# Nanobody edits against a dehydratase

The target is beta-hydroxyacyl-ACP dehydratase from Nitrospirota.

Target sequence: MGPERIVTIGADHPSLAGHFPGHPVVPGVVILGEVMNAIGEMAEQNIEFVGMPSAKFMSPLNPGEPLTIRLDQQGNSAMEFTCTTGTRLIASGCMLYRIVADDSTGDL

Starting nanobody, numbered sequentially: QLQLVESGGGLVQAGGSMRLSCAASGTISLYKMGWHRQAPGKQRELVAKINFGKTNYDDSVKGRFTISRDNTKNTVYLQMNSLKVEDTAVYYCAARGASPPGEVYWGQGTQVTVSS

Folding the sequences together gives this model.
């Protein structure tokens, strides 16, 4: 994996409606989804996520703040992730995955 | 629960182009997303999927169809070019959660009719 992946969730993102009026904050599940995309883009083959033994959210991410995602592969089936905006730690954790065949019908 | 609404279908001449859209009620980056189709008298079959940055296509549509997504709009697209009469079908948007055995969510479908 290269050193970083940067994504920005805009103020017009659909997940922000009702979360929270007057003070929009990017939901943790949106952040986890971006981590999953980053892992998938790094992998050479198709993958399936099979678990998330840890996920910790240290501070909120505001819309428009760049989210930097750093990945650290642990063996053949686990990925540690760290998400920051600038020097502020947003989230960290570990996701488990496995390699799947390109034509897996049970996939989707 | 995730709701999916397809749009963009209709009548198109062979050789033409059409873009289908699938608007989702939730955060699509958490989901494997795809398009299926069902022609009259046939089983529903996968056309294209986009799973965490990876795309895959049925051989019959490679080079003609492109799946993409816009996370800022929670929308998945299917761009269909060089359409053939054989592409006539109801097209369904589908989504599956990241963790197996995730439930598959389906849209209502949108009709695509390709005339010669």
């Amino acid at each position: 994996m290269g050193p970083e992946r940067i994504v920005t969730i805009g103020a017009d993102h659909p997940s922000l409606a009702g979360h929270f009026p007057g003070h929009p904050v990017v939901p943790g599940v949106v952040i986890l989804g971006e981590v999953m995309n980053a892992i998938g883009e790094m992998a050479e083959q198709n993958i399936e996520f099979v678990g998330m033994p840890s996920a910790k959210f240290m501070s909120p991410l505001n819309p428009g703040e760049p989210l930097t995602i750093r990945l650290d592969q642990q063996g053949n089936s686990a990925m540690e992730f760290t998400c920051t905006t600038g020097t502020r730690l947003i989230a960290s954790g570990c996701m488990l995955y496995r390699i799947v065949a390109d034509d897996s019908t049970g996939d989707l | 629960q995730l709701q999916l609404v397809e749009s963009g279908g209709g009548l198109v001449q062979a050789g033409g182009s059409m873009r289908l859209s699938c608007a989702a009620s939730g955060t699509i980056s958490l989901y494997k997303m795809g398009w299926h189709r069902q022609a009259p008298g046939k089983q529903r079959e996968l056309v294209a999927k986009i799973n965490f940055g990876k795309t895959n296509y049925d051989d019959s549509v490679k080079g003609r169809f492109t799946i993409s997504r816009d996370n800022t709009k929670n929308t998945v697209y299917l761009q269909m070019n060089s359409l053939k009469v054989e592409d006539t079908a109801v097209y369904y948007c589908a989504a599956r959660g990241a963790s197996p055995p995730g439930e598959v969510y389906w849209g209502q479908g949108t009709q695509v009719t390709v005339s010669s």

All structures and binding effects here are computed predictions, and none has been measured.

## Mutant 1

The binder's K54, in CDR2, hydrogen-bonds to the backbone of target A43. What does K to R at position 54 do?

Result: Predicted affinity increases greatly, and this mutant becomes the parent sequence. In a shifted pose, R54 lies along target E44, Q45 and N46, hydrogen-bonding to N46 and the E44 backbone. Its broad guanidinium group probably suits this polar loop.

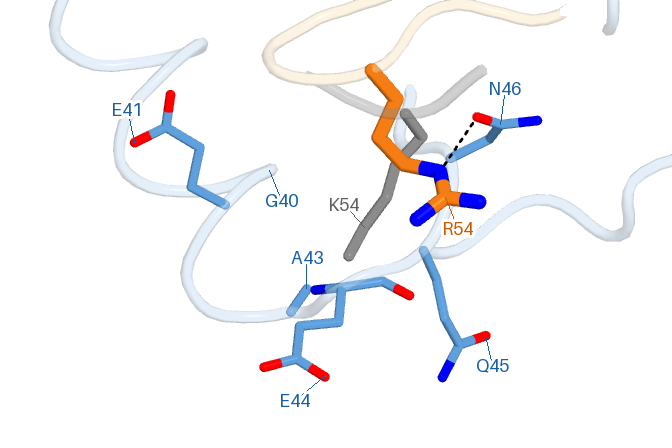
K to R at position 54 near target A43 to N46, with the old side chain gray, the new orange and target residues blue. The close-ups each come from a single predicted structure, whose polar contacts are dashed; the text counts only contacts that most of the models share.

## Mutant 2

Binder K32 (CDR1) forms salt bridges with target E48 and D107, and binder K49 (CDR2) with D107. What follows from K to E at position 32 plus K to Y at position 49?

Result: The pair is predicted to be harmless but no better, so the parent sequence stays. E32 only grazes the target, while Y49 rests against target L108. That packing may offset the lost salt bridges.

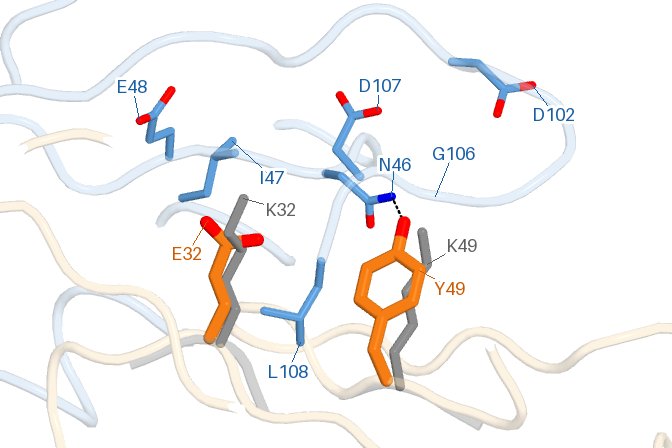
K to E at position 32 and K to Y at position 49, with target E48, D107 and L108.

## Mutant 3

In CDR2, F52 sits against target M36 and I47. How does F to L at position 52 fare?

Result: It ranks far lower, and no reliable binding pose emerges. Leucine is hydrophobic too, but probably cannot cover the same surface as the aromatic ring.

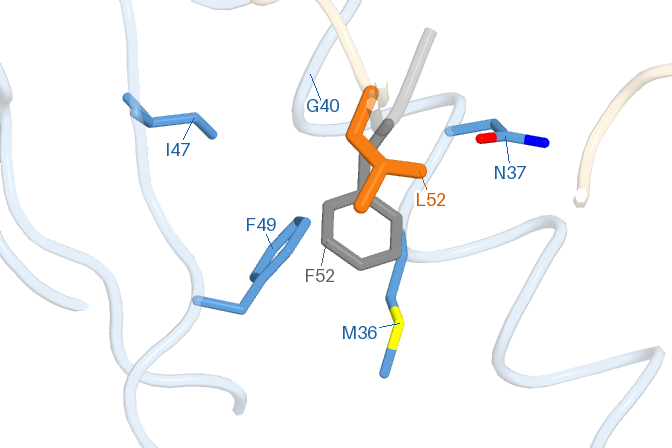
F to L at position 52, with target M36, I47 and F49.

## Mutant 4

At the same contact with target M36 and I47, what about F to V at position 52?

Result: This edit is expected to reduce affinity sharply. The pose is uncertain, but short, branched valine plausibly leaves the hydrophobic patch underfilled.

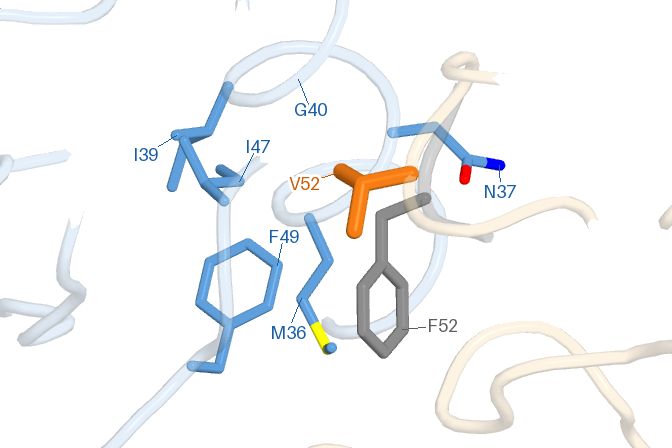
F to V at position 52, with target M36, I47 and F49.

## Mutant 5

In CDR3, A94 brushes target L108, while R96 contacts target G106 and hydrogen-bonds to the D107 backbone. What happens with A to I at position 94 and R to Y at position 96?

Result: The pair is predicted to impair binding. I94 makes no consistent contact, and Y96 meets target L108 through packing and a backbone hydrogen bond. Binder K32 and K49 lose their salt bridges to D107, which may contribute.

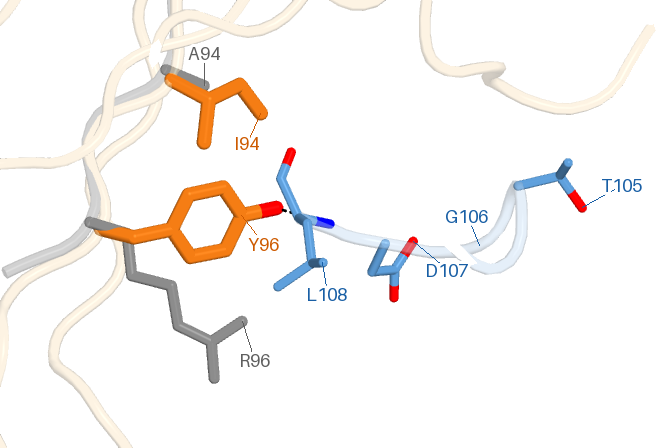
A to I at position 94 and R to Y at position 96, with target G106 to L108.

## Mutant 6

Binder S29 (CDR1) touches target V29 and hydrogen-bonds to its backbone, while the backbone of binder G53 (CDR2) bonds to target N37. How do S to R at position 29 and G to S at position 53 rank?

Result: They rank far lower, without a dependable pose. Arginine may crowd the target helix, or serine may disturb a turn that needs glycine, but their effects cannot be separated.

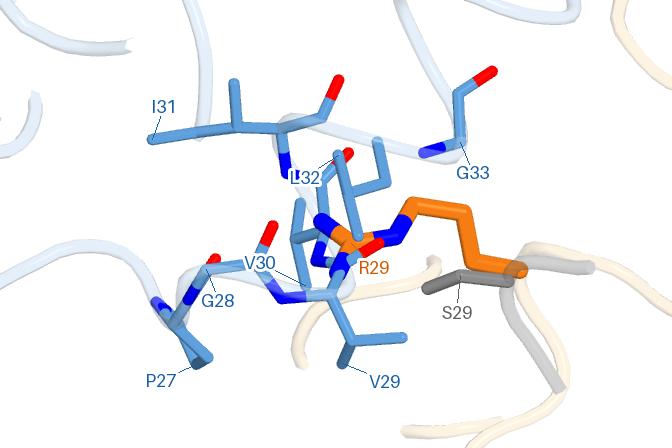
S to R at position 29, overlaid on the parent sequence's pose, with target V29, V30 and G33.

## Mutant 7

Binder L30 (CDR1) nestles against target V29, L32 and F49, and binder K32 pairs with target E48 and D107. What comes of L to Y at position 30 with K to I at position 32?

Result: Predicted affinity decreases steeply. Y30 contacts target V29, L32 and M36, and I32 meets target L108. The pose moves, and binder T27 and S29 lose target V29, perhaps because tyrosine is too bulky here.

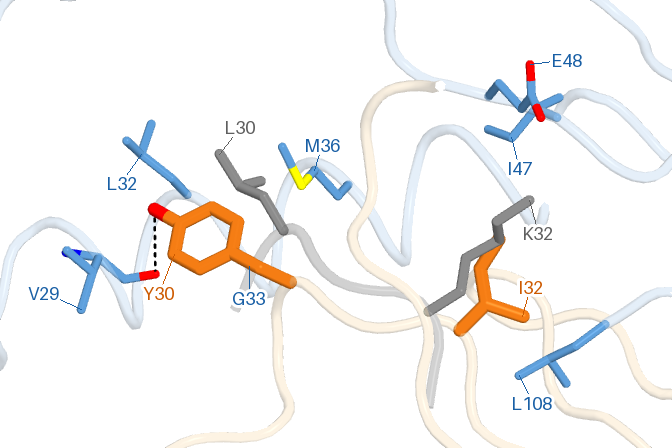
L to Y at position 30 and K to I at position 32, with target V29, L32, M36 and L108.

## Mutant 8

In CDR3, A95 lightly touches target L108, and S99 skims target F49. What do A to V at position 95 and S to N at position 99 do?

Result: Together they are predicted to be very harmful. V95 adds little contact, and N99 finds no stable partner. Binder K32, K49 and R96 lose their bonds to target D107, suggesting an indirect cost at the target's tail.

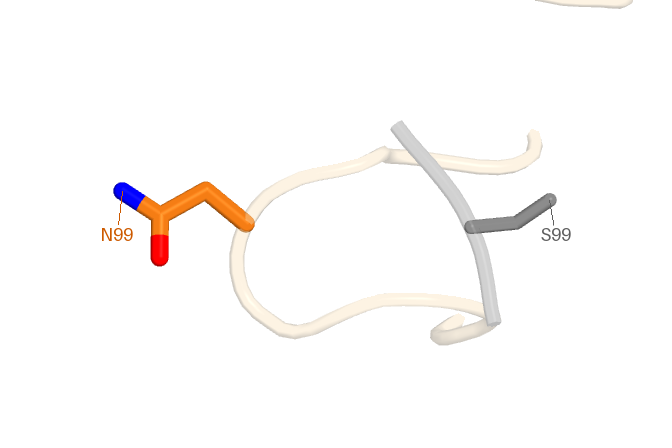
S to N at position 99, with the earlier binder overlaid on the new pose and no target residue close enough to draw.

## Mutant 9

In CDR2, N51 touches target N46, and R54 lies along target E44 to N46. What is the effect of N to I at position 51 with R to Q at position 54?

Result: The mutant ranks far below the parent sequence. I51 makes no lasting contact, while Q54 hydrogen-bonds to the backbones of target Q45 and I47. The binder shifts and loses CDR1 contacts with target V29, which may outweigh the new bonds.

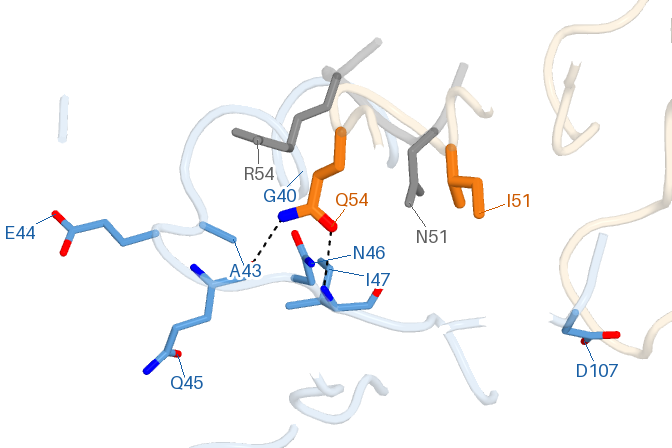
N to I at position 51 and R to Q at position 54, with target E44 to I47.

## Mutant 10

Binder L30 lies against target V29, L32 and F49. How does L to D at position 30 fare?

Result: It is predicted to impair binding severely, and the binder cannot be placed reliably. Burying a carboxylate among hydrophobic side chains is probably costly.

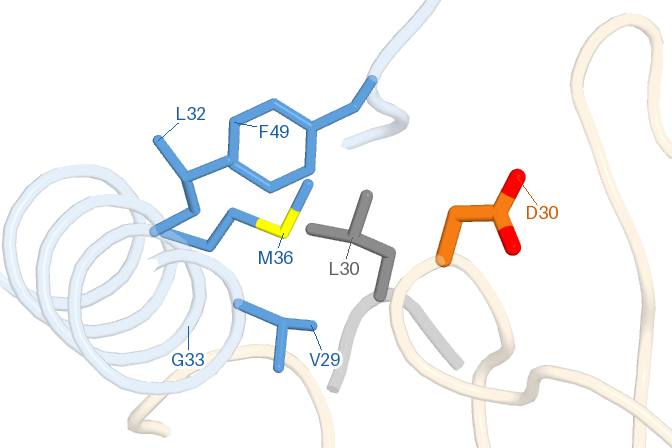
L to D at position 30, with target V29, L32 and F49.

## Mutant 11

Binder R54 engages target E44 to N46, while binder S99 scarcely reaches target F49. What happens with R to K at position 54 and S to L at position 99?

Result: The pair is expected to enhance affinity, and this mutant becomes the parent sequence. In a shifted pose, K54 bonds to the backbones of target G40 and A43, and L99 settles among target M36, F49, G51, M52 and M95. Only L99 now differs from the starting nanobody, so the gain over that design belongs to leucine, probably through hydrophobic burial.

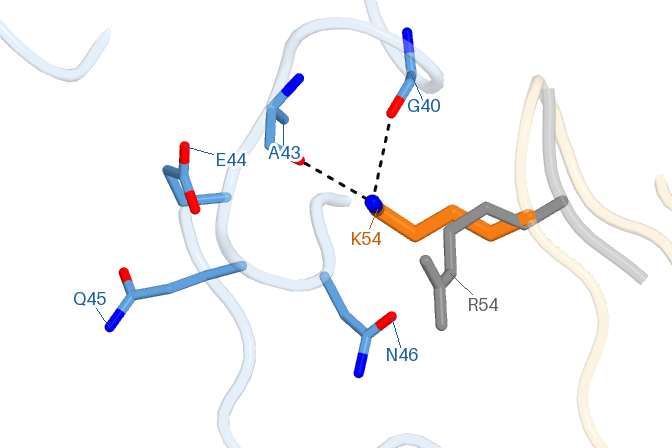
R to K at position 54, with target G40, A43 and N46.

## Mutant 12

Binder R96 now rests on target L108 and hydrogen-bonds to its backbone. What does R to Y at position 96 do alone?

Result: Predicted affinity decreases. Y96 keeps the packing but lacks the hydrogen bond, and binder L46 loses target G106. Tyrosine made that bond in mutant 5, which also ranks lower, so arginine's charge near this acidic tail may matter more.

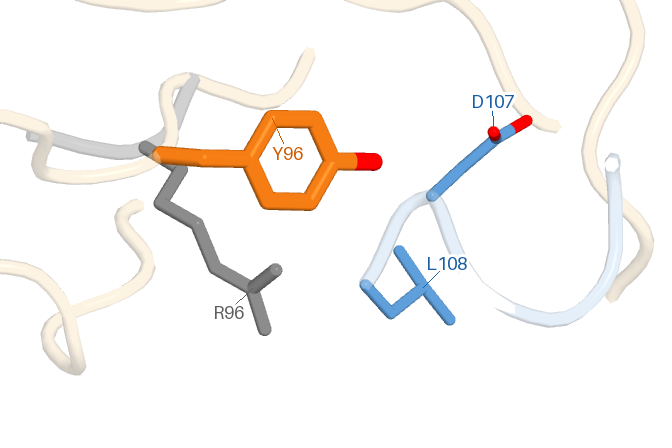
R to Y at position 96, with target D107 and L108.

## Mutant 13

Binder A94 grazes target L108, which binder R96 holds. How does A to Y at position 94 combine with R to Y at position 96?

Result: The combination is predicted to be harmful. Both tyrosines lean on L108, but contacts with target G106 and N37 disappear. Extra aromatic packing apparently does not replace arginine.

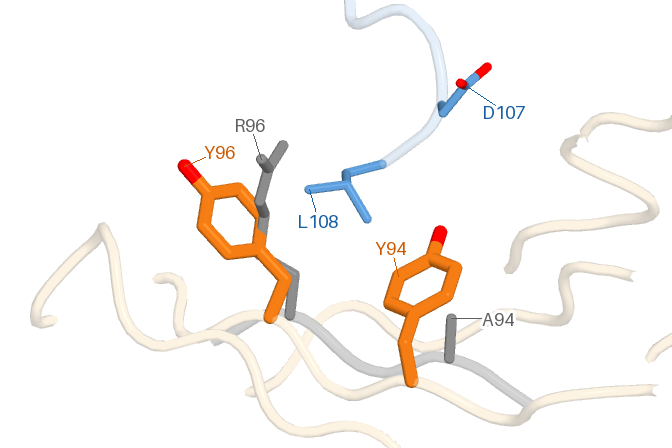
A to Y at position 94 and R to Y at position 96, with target D107 and L108.

## Mutant 14

Binder S29 now only brushes target V29, V30 and G33, while binder K32 pairs with target E48 and touches L108. What follows from S to I at position 29 and K to V at position 32?

Result: The pair is predicted to improve binding, and both edits enter the parent sequence. I29 fits against target V29 and V30, V32 contacts target L108, and binder N51 gains hydrogen bonds to target N46 and I47. Better hydrophobic contact is a likely reason, though neither edit is tested alone.

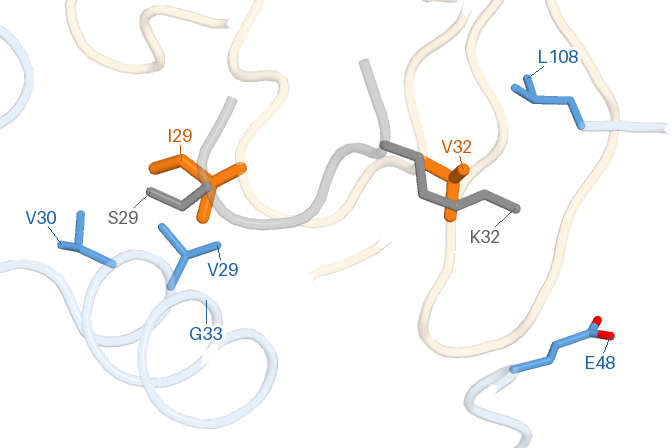
S to I at position 29 and K to V at position 32, with target V29, V30, E48 and L108.

## Mutant 15

In CDR2, F52 covers target M36, N37 and F49, and N56 hydrogen-bonds to target N46. What about F to V at position 52 with N to H at position 56?

Result: Predicted affinity decreases greatly. V52 keeps the same neighbors, H56 meets target S104, and binder N51 loses its hydrogen bonds. As in mutant 4, valine may fill the site poorly, although histidine could share the blame.

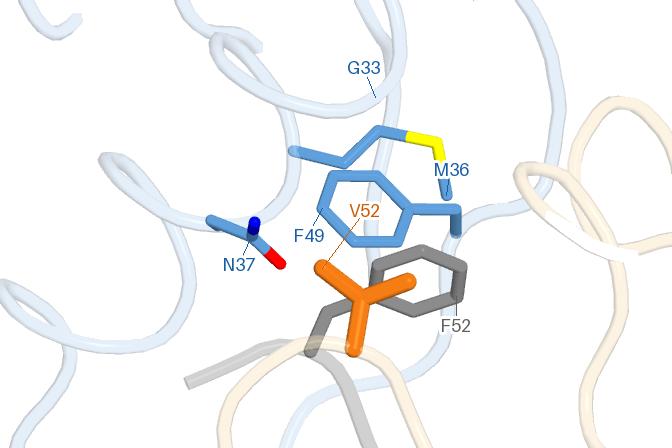
F to V at position 52, with target M36, N37 and F49.

## Mutant 16

Binder N56 hydrogen-bonds to target N46. What does N to T at position 56 change?

Result: The mutant ranks about level with the parent sequence, which is retained. T56 hardly reaches N46, suggesting that this hydrogen bond contributes little.

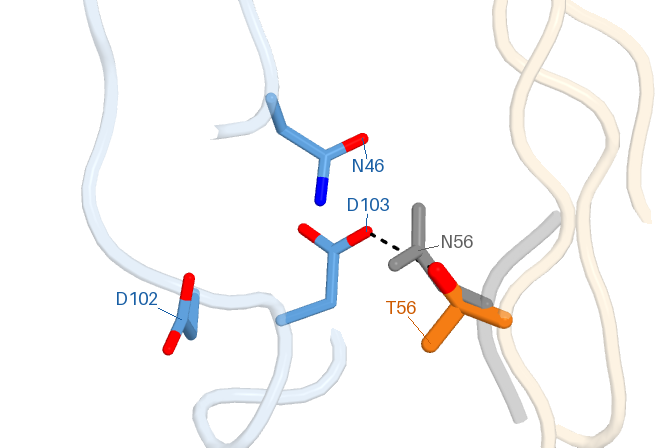
N to T at position 56, with target N46, D102 and D103.

## Mutant 17

In CDR3, P101 rests against target V50. How does P to R at position 101 fare?

Result: Predicted affinity is essentially unchanged, and proline stays. R101 contacts target E48 and forms a salt bridge with it, perhaps only compensating for the lost packing.

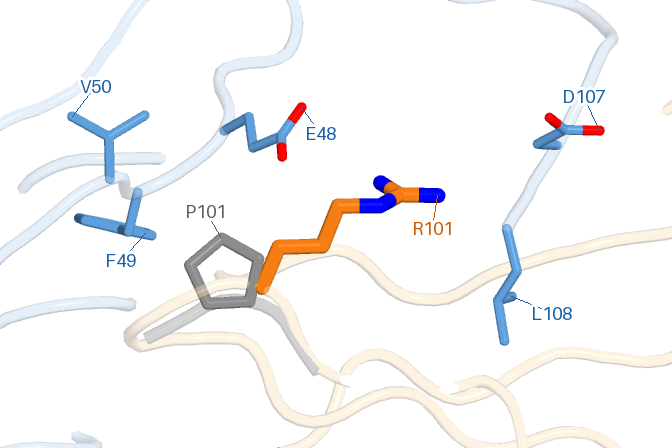
P to R at position 101, with target E48 and V50.

## Mutant 18

Binder N51 hydrogen-bonds to target N46 and the I47 backbone. Binder K54 bonds to the backbones of target G40 and A43 and touches Q45 and N46. What do N to W at position 51 and K to Y at position 54 do?

Result: They are expected to reduce affinity greatly. W51 keeps only the I47 bond, and Y54 bonds to the backbones of target G40 and E41. Neither retains contact with N46, suggesting that bulky rings fit this polar loop poorly.

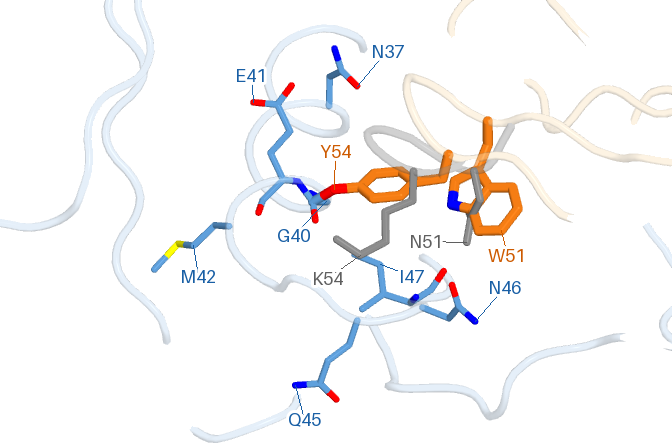
N to W at position 51 and K to Y at position 54, with target G40, E41, N46 and I47.

## What the predictions favor

Mutant 14 is the best design overall and ranks far higher than the start, with a confidently predicted interface. It carries S to I at position 29, K to V at position 32 and S to L at position 99.

Final sequence: QLQLVESGGGLVQAGGSMRLSCAASGTIILYVMGWHRQAPGKQRELVAKINFGKTNYDDSVKGRFTISRDNTKNTVYLQMNSLKVEDTAVYYCAARGALPPGEVYWGQGTQVTVSS

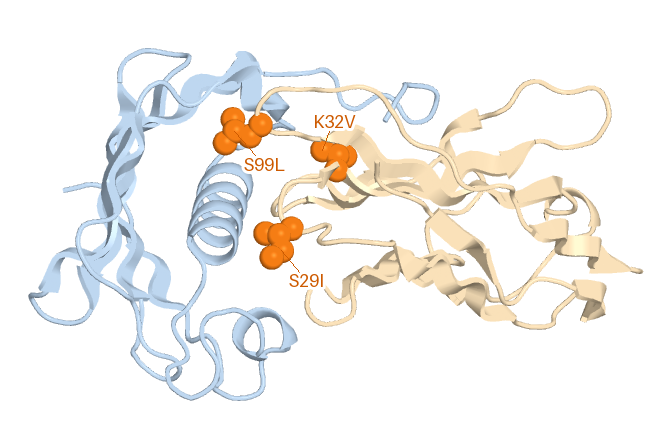
The final complex, with the target pale blue, the binder pale orange and side chains that differ from the start as orange spheres.

The predictions favor a hydrophobic core: binder L99 against target M36, G51, M52 and M95, aromatic F52 against target M36 and F49, and binder L30 against target V29 and L32. Binder I29 and V32, favored as a pair, add nonpolar contact with target V29, V30 and L108.

Around this core, polar side chains are preferred. Binder N51 and a basic residue at position 54 hydrogen-bond to the target stretch around N46. Arginine outranks lysine at 54 alongside S99 but is untested with L99. Binder R96 engages target E48 and L108, while positions 56 and 101 tolerate threonine and arginine, respectively.

The predictions argue against smaller aliphatic residues at binder position 52, aspartate at 30 and tyrosine at 96. Tyrosine at 30 and replacing 51 and 54 together also look unfavorable, though that evidence comes only from paired edits.